Minibinder design against a nuclear transport factor 2 family protein

The target is a nuclear transport factor 2 family protein from Actinomycetes.

Target sequence: MTHPAADRLADAINRHDLDALTACFAPGYATTFPAHPSRSFTGRDQVRSNWEKLFAAFPDIKATVTGVARTDDGVWAEWEFDGSGPDGARFHQRGVIVMVVEGELIARTRFYMEPVDAPQP

Starting binder sequence: SAEDLRRLLALLFFAFQEAGIDALFEIMPSSSDDDGDPESYFRAMRRRLRRYMERHPEFHFLLEELDEIV

In silico complex, binder last:
């Protein structure tokens, strides 16, 4: 099961296409992280900057939409992000992003993403 | 400078693993922060990492190694 707004974003992320990625978001985009309120921000330029850093740090990073629940104004999408760095580092996240979609653009999100535990040495 | 880059990245990813994604976003330069050359980007990253570690006492033990990186 899929949703076009989530699929477009995942495709842009997986192509490492910063312009396409930024274009998925509304100019007035806003996001919150309810479990980490200090991470909240506005503006799609910050989205671009954050992903630019992720692509630089994790050149193989990929995104998968693993589930969706459609709502009247968007989608609750289950996501996985996975990337590895040059010294064995890993960016591995699973969770839900609540997405409000206006037209074809992501206007607001709430992030419930968590790092995936690795086996401890 | 390839060795220096590896050492710098190792410290950056250590901070990321210990403090999470907020550390990575604070330390990594954006394209608007460099002059379009690799040395400018490297220097920006080292400066940001040092500033981050100075503000976070749990990383103070790494400042000597960081200062050895050109």
């Amino acid at each position: 099961m899929t949703h076009p707004a989530a699929d477009r974003l995942a495709d842009a992320i997986n192509r490492h296409d910063l312009d396409a990625l930024t274009a998925c978001f509304a100019p007035g985009y806003a996001t919150t992280f309810p479990a980490h309120p200090s991470r909240s921000f506005t503006g799609r330029d910050q989205v671009r900057s954050n992903w630019e850093k992720l692509f630089a740090a994790f050149p193989d990073i990929k995104a998968t939409v693993t589930g969706v629940a459609r709502t009247d104004d968007g989608v609750w999408a289950e996501w996985e992000f996975d990337g590895s760095g040059p010294d064995g580092a890993r960016f591995h996240q699973r969770g839900v992003i609540v997405m409000v979609v206006e037209g074809e653009l992501i206007a607001r999100t709430r992030f419930y993403m968590e790092p995936v535990d690795a086996p401890q040495p | 400078s390839a060795e220096d880059l590896r050492r710098l990245l190792a410290l950056l990813f250590f901070a990321f693993q210990e403090a999470g994604i907020d550390a990575l976003f604070e330390i990594m330069p954006s394209s608007s922060d460099d002059d379009g050359d690799p040395e400018s980007y490297f220097r920006a990253m080292r400066r940001r990492l040092r500033r981050y570690m100075e503000r976070h006492p749990e990383f103070h033990f790494l400042l000597e190694e960081l200062d050895e990186i050109v």

All structures and shifts in binding described here come from computation, not experiment.

1. The first round changes the binder's Leu5 to Phe, Leu9 to Arg, Gln17 to Glu and Met28 to Leu. In helix 1, the leucines have no lasting target contact and Gln17 grazes target Gly88 and Ala89. Loop residue Met28 packs against target Lys53 and makes a backbone hydrogen bond to it. Relative to the start, the set is predicted to be strongly detrimental to binding. No reliable bound arrangement emerges, and no single change can be blamed.

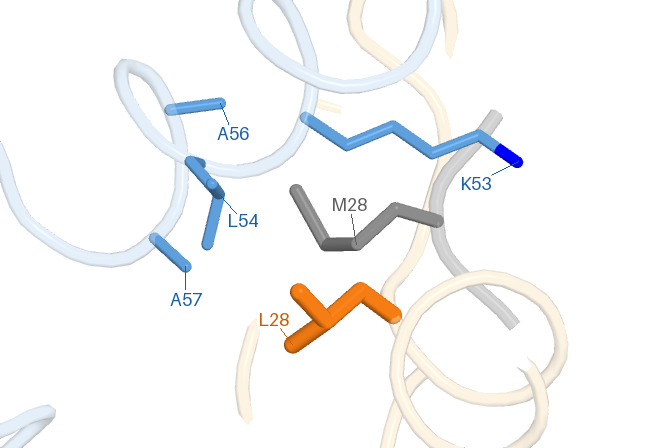
Met28 to Leu, with the old side chain gray, the new one orange, and target Lys53, Leu54, Ala56 and Ala57 blue. Each close-up shows one of several predicted models, with close polar atoms joined by dashes; only those that persist from model to model count as bonds in the text.

2. Binder Phe13 and Leu24 both change to Val. Phe13, in helix 1, lies against target Ala57, Phe58, Pro86 and Ala89; Leu24, in helix 2, meets target Lys53 and Phe58. The prediction is a large regression from the running best. The binder cannot be placed with confidence, perhaps because valines are too short to cover this mostly nonpolar surface.

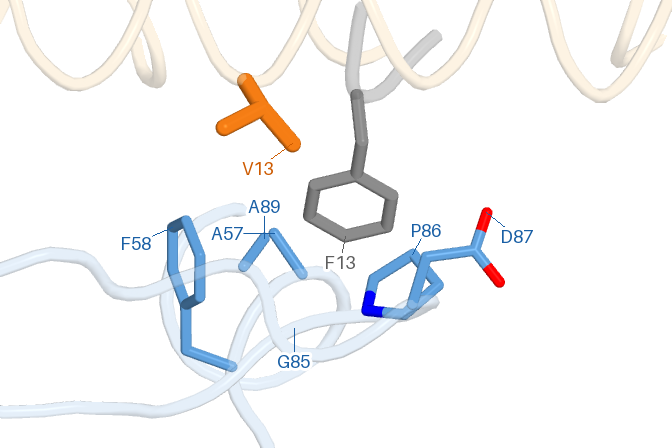
Phe13 to Val, with target Ala57, Phe58, Pro86 and Ala89.

3. Binder Phe16 changes to Tyr and Ser30 to Thr. Phe16, in helix 1, rests on target Phe58 and Phe91, while loop residue Ser30 brushes target Ser49 and Lys53. For this pair, predicted binding is much higher. Tyr16 keeps target Phe58, trades Phe91 for Arg90 and hydrogen bonds to the Arg90 backbone. Thr30 settles against target Ser49, Glu52 and Lys53, although binder Met28 loses its backbone hydrogen bond. The added hydroxyl and methyl groups may both help, and both changes carry forward.

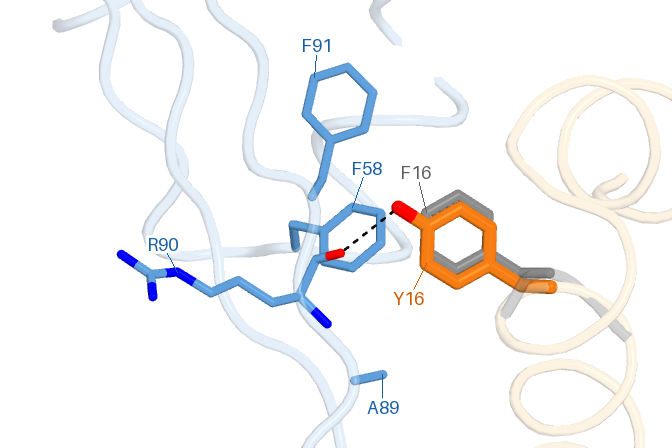
Phe16 to Tyr, with target Phe58, Ala89, Arg90 and Phe91.

4. This round changes binder Asp22 to Tyr, Phe25 to Trp, Thr30 to Leu and Tyr41 to Phe. In helix 2, Asp22 forms a salt bridge with target Arg39, and Phe25 contacts target Asn50, Lys53 and Leu54. Thr30 has its new packing, and Tyr41, in helix 3, skims target Ala56. Computed binding with these changes worsens sharply. No dependable complex results; losing the charge pair and crowding the target helix are plausible causes.

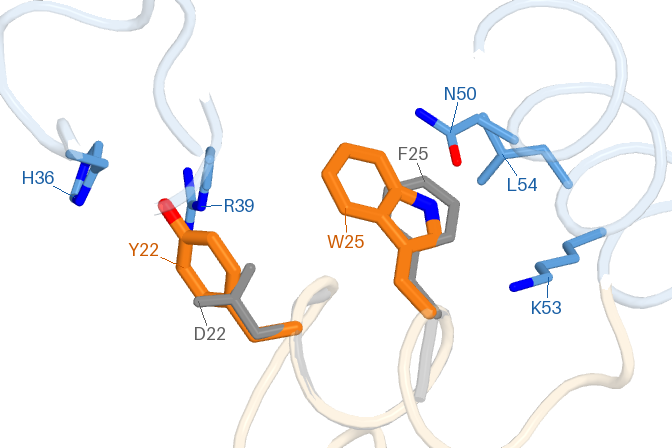
Asp22 to Tyr and Phe25 to Trp, overlaid on the earlier pose, with target Arg39, Asn50, Lys53 and Leu54.

5. In the binder's loop, Met28 changes to Ile and Thr30 to Arg. Met28 covers target Lys53, Ala56 and Ala57, and Thr30 covers target Ser49, Glu52 and Lys53. Relative to the running best, the pair is expected to be very harmful to binding. The binder's position becomes uncertain. Branched isoleucine may fit poorly, or arginine may be repelled by target Lys53.

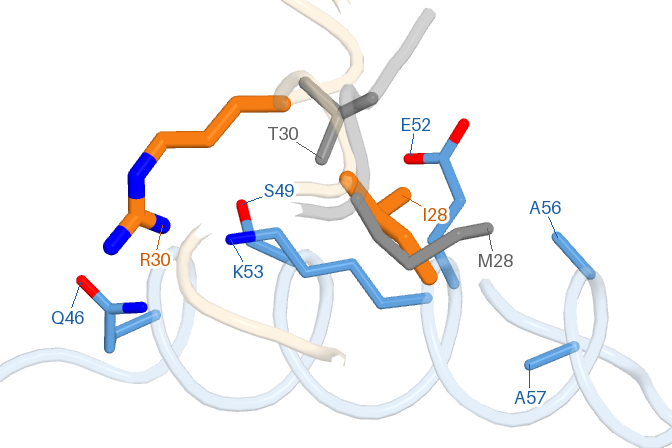
Thr30 to Arg and Met28 to Ile, overlaid on the earlier pose, with target Ser49, Glu52, Lys53 and Ala56.

6. Binder Ile21, which meets target Phe91 from helix 2, changes to Val, and Met28, on target Lys53, Ala56 and Ala57, changes to Leu. The modelled result is a large step back from the running best. There is no trustworthy placement, which suggests that at least one site needs a particular shape as well as hydrophobicity.

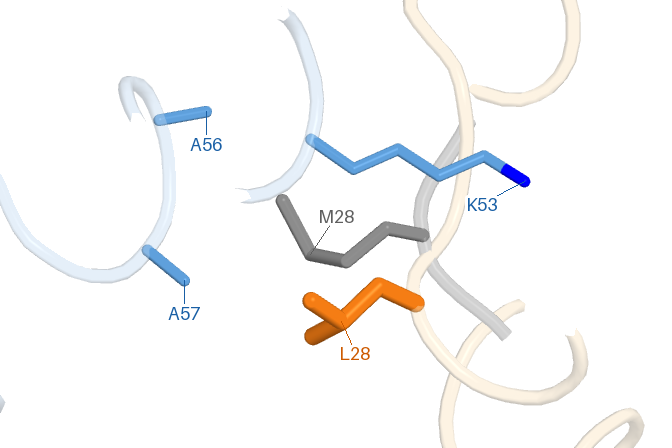
Met28 to Leu, with target Lys53, Ala56 and Ala57.

7. In binder helix 1, Leu5 changes to Ala and Glu18 to Val. Neither original residue touches the target consistently. For these changes, computed binding is much lower. The replacements also stay off the target, yet binder Thr30 loses its packing against target Ser49 and Glu52. The effect seems indirect, and contacts at the changed sites do not explain it.

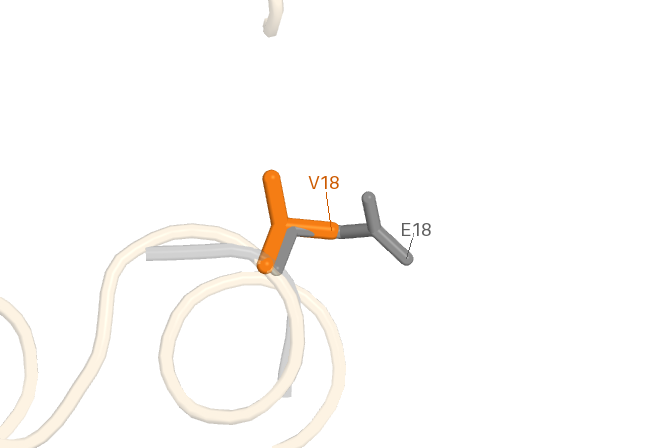
Glu18 to Val, with no target residue near enough to draw.

8. Binder Gln17, now resting on target Ala89, changes to Asn, and Ile21, against target Phe91, changes to Val. Predicted binding with these shorter side chains worsens. Asn17 only grazes Ala89, while Val21 still reaches Phe91. Binder Met28 loses target Ala57, and binder Thr30 loses its packing on target Glu52, so the shortening may alter how the whole binder sits.

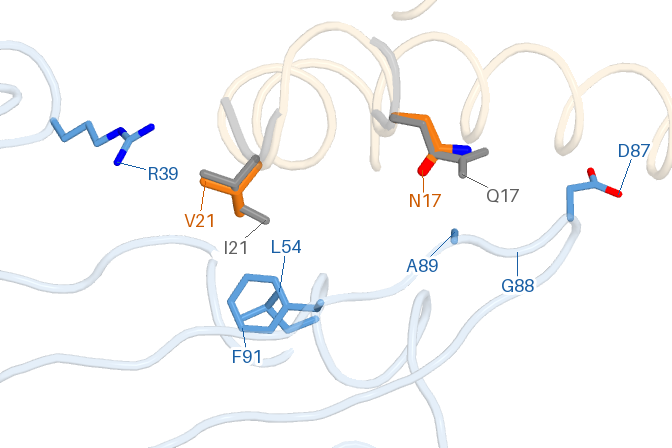
Ile21 to Val and Gln17 to Asn, with target Ala89 and Phe91.

9. Binder Ala10 changes to Asn, Phe13 to Ile, Tyr16 to Ala and Pro29 to Ala. Ala10 and Pro29 lightly touch target Asp87 and Lys53, respectively, while both aromatic rings lie against target Phe58 and nearby residues. The combination is predicted to be highly detrimental relative to the running best. No convincing complex forms, plausibly because both rings and the Tyr16 hydrogen bond are gone.

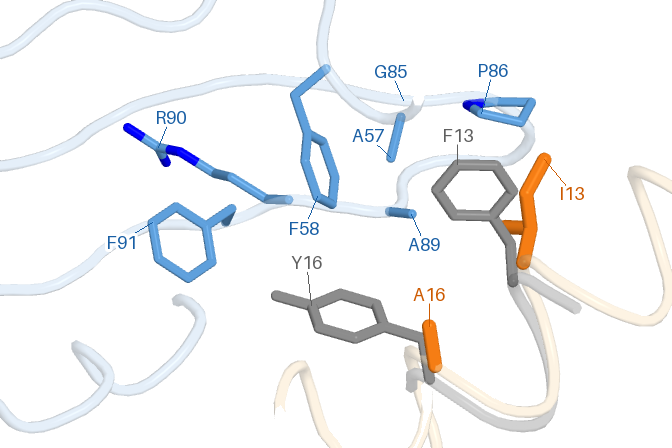
Phe13 to Ile and Tyr16 to Ala, overlaid on the earlier pose, with target Phe58, Pro86, Ala89 and Arg90.

10. Binder Phe13 changes to Ile and Tyr41 to Phe. Phe13 spans target Ala57, Phe58, Pro86 and Ala89, and Tyr41 just reaches target Ala56. The computed outcome is a regression from the running best. Ile13 keeps only Pro86 and Ala89, and Phe41 has no lasting contact. Binder Tyr16, Gln17 and Leu24 also lose packing against target Arg90, Ala89 and Phe58, respectively. Isoleucine probably cannot bridge the patch as the ring does.

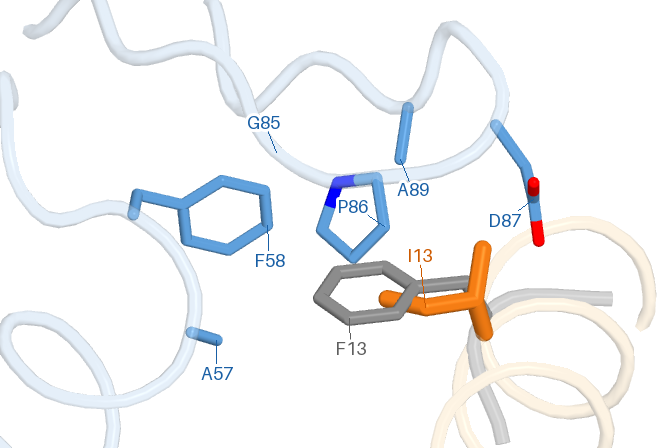
Phe13 to Ile, with target Ala57, Phe58, Pro86 and Ala89.

11. This round changes binder Ala10 to Asp, Phe13 to Met, Leu24 to Ile and Met28 to Glu. Ala10 brushes target Asp87, and the others pack around target Ala57. For this set, expected binding is far lower. The bound arrangement is unresolved. Asp10 may repel target Asp87, and Glu28 would put a charge beside the target's nonpolar alanines.

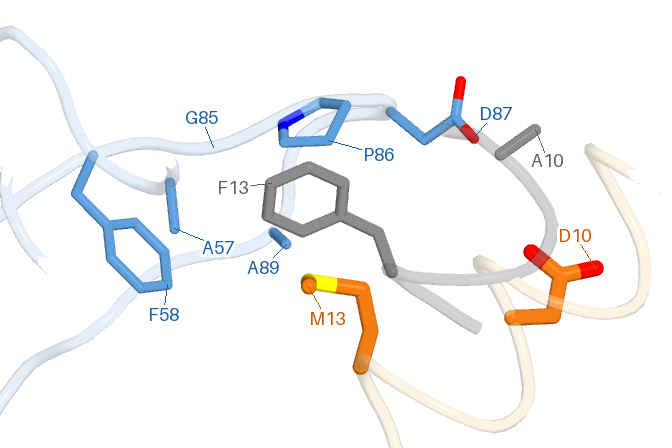
Phe13 to Met and Ala10 to Asp, with target Ala57, Phe58, Pro86 and Asp87.

12. Binder Tyr16 changes to Gln and Thr30 to Tyr. Tyr16 engages target Phe58 and Arg90, and Thr30 sits on target Ser49, Glu52 and Lys53. Modelled binding with the pair worsens greatly. The binder finds no reliable position. Glutamine can hydrogen bond but may not replace the ring's packing, and tyrosine may be too bulky at position 30.

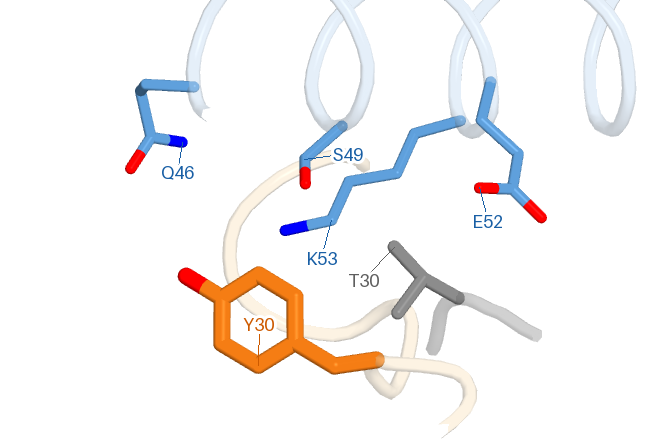
Thr30 to Tyr, overlaid on the earlier pose, with target Gln46, Ser49, Glu52 and Lys53.

13. Binder Gln17, on target Ala89, changes to Glu, and Phe25 changes to Met. Phe25 lies against target Asn50, Lys53 and Leu54, with a backbone hydrogen bond to Lys53. Relative to the running best, the pair is predicted to be beneficial for binding. Met25 retains those contacts, while Glu17 only skims target Ala89 and Arg90. Flexible methionine may fit the target helix better, or glutamate may be attracted to Arg90, but the contacts do not settle it. Both changes carry forward.

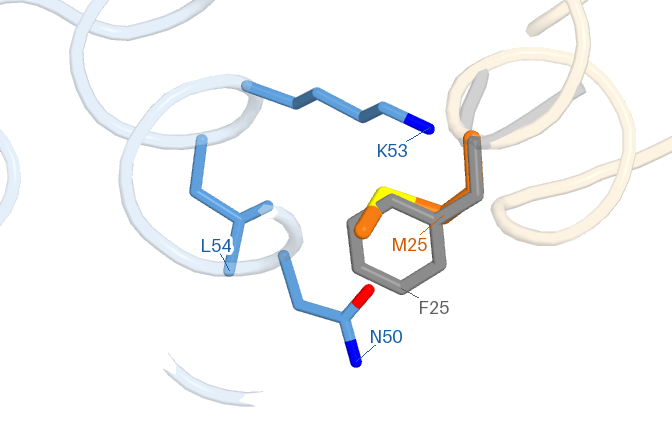
Phe25 to Met, with target Asn50, Lys53 and Leu54.

14. Binder Leu9 changes to Lys, Glu17 to Arg, Ser31 to Arg and Glu58 to Gln. Leu9 and Glu58, the latter in helix 4, lack stable target contacts. Glu17 grazes target Ala89 and Arg90, and loop residue Ser31 makes backbone and side-chain hydrogen bonds to target Glu52. The prediction is an improvement on the running best. Arg17 brushes target Pro86, Asp87 and Ala89, Arg31 keeps only the backbone bond, and Lys9 and Gln58 stay off the target. The arginines may complement the target's acidic Asp87 and Glu52, though no new salt bridge appears. All four changes carry forward.

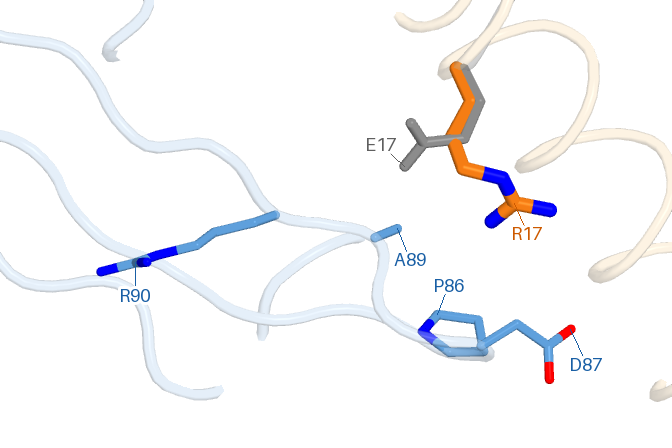
Glu17 to Arg, with target Pro86, Asp87, Ala89 and Arg90.

15. Binder Met25 and Met28 both change to Leu. The first touches target Asn50, Lys53 and Leu54, the second target Lys53, Ala56 and Ala57. For this pair, predicted binding is lower. Leu25 loses Leu54, and Leu28 loses both alanines while gaining a backbone hydrogen bond to Lys53. Binder Ile21 and Asp22 gain packing against target Leu54 and Arg39, respectively, apparently too little to make up for methionine's reach.

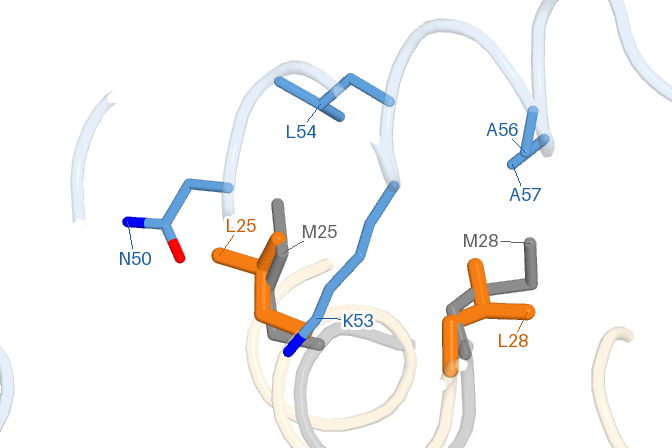
Met25 to Leu and Met28 to Leu, with target Asn50, Lys53, Leu54, Ala56 and Ala57.

16. Binder Phe14, in helix 1 with no lasting target contact, changes to Glu, and Met28, on target Lys53, Ala56 and Ala57, changes to Leu. Computed binding with these changes worsens. Leu28 keeps only Lys53, and binder Leu24 loses target Ala57, although binder Phe13 picks up target Gly85. Uncovering the alanines may again be the cost, but Glu14, while off the target, could also disturb the binder's fold.

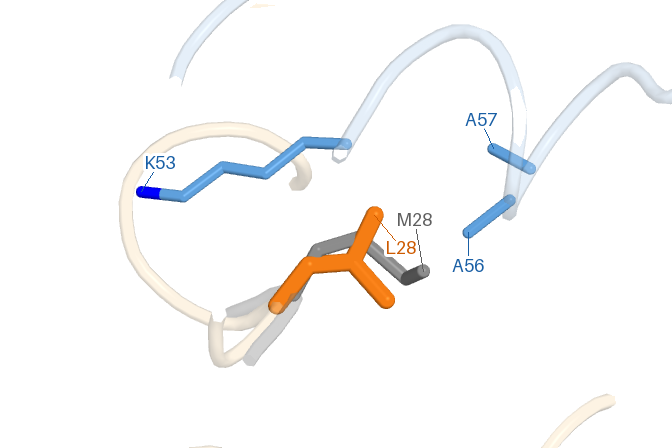
Met28 to Leu, with target Lys53, Ala56 and Ala57.

17. Binder Met28, with the same contacts, changes to Tyr, and Tyr41, grazing target Ala56, changes to Ser. The expected result is a regression from the running best. Tyr28 preserves methionine's contacts and adds a hydrogen bond to the target's Ala56 backbone, while Ser41 makes no stable contact. These contacts do not explain the decline; losing the ring at position 41 might weaken the binder's own packing.

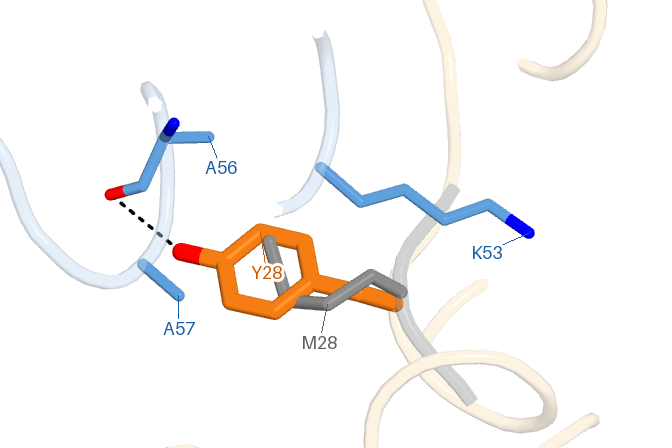
Met28 to Tyr, with target Lys53, Ala56 and Ala57.

The best design overall comes from round 14 and is predicted to bind far better than the start, with a confidently modelled interface. It differs from the start at Lys9, Tyr16, Arg17, Met25, Thr30, Arg31 and Gln58.

Final binder sequence: SAEDLRRLKALLFFAYREAGIDALMEIMPTRSDDDGDPESYFRAMRRRLRRYMERHPQFHFLLEELDEIV

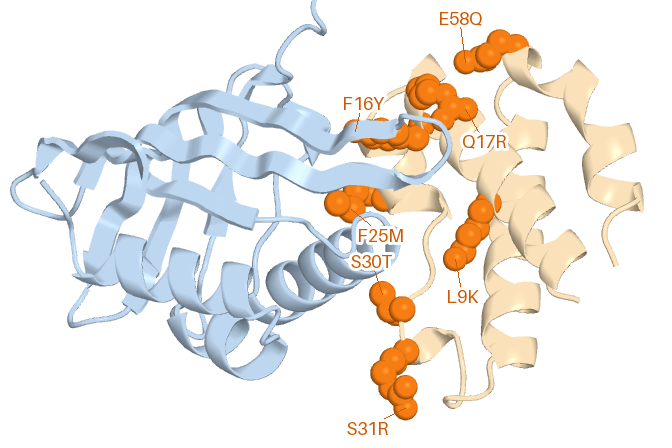
The final complex, with the target pale blue, the binder pale orange and side chains that differ from the start as orange spheres.

The predictions favor aromatic rings on binder helix 1: Phe13 spanning target Ala57, Phe58, Pro86 and Ala89, and Tyr16 joining target Phe58 to the Arg90 backbone. In helix 2 they favor nonpolar Ile21 against target Phe91, Leu24 against target Ala57 and Phe58, and acidic Asp22 opposite target Arg39. The target helix around Lys53 appears to suit the binder's long, flexible Met25 and Met28 and compact Thr30. Arginines at binder positions 17 and 31 are compatible with the nearby target acids. Because changes always come in groups, each preference is an inference.

The predictions disfavor designs that remove the rings at binder positions 13 or 16, shorten Ile21, replace Met28 or enlarge Thr30. Changes away from the interface also need care, since they can accompany lost contacts elsewhere.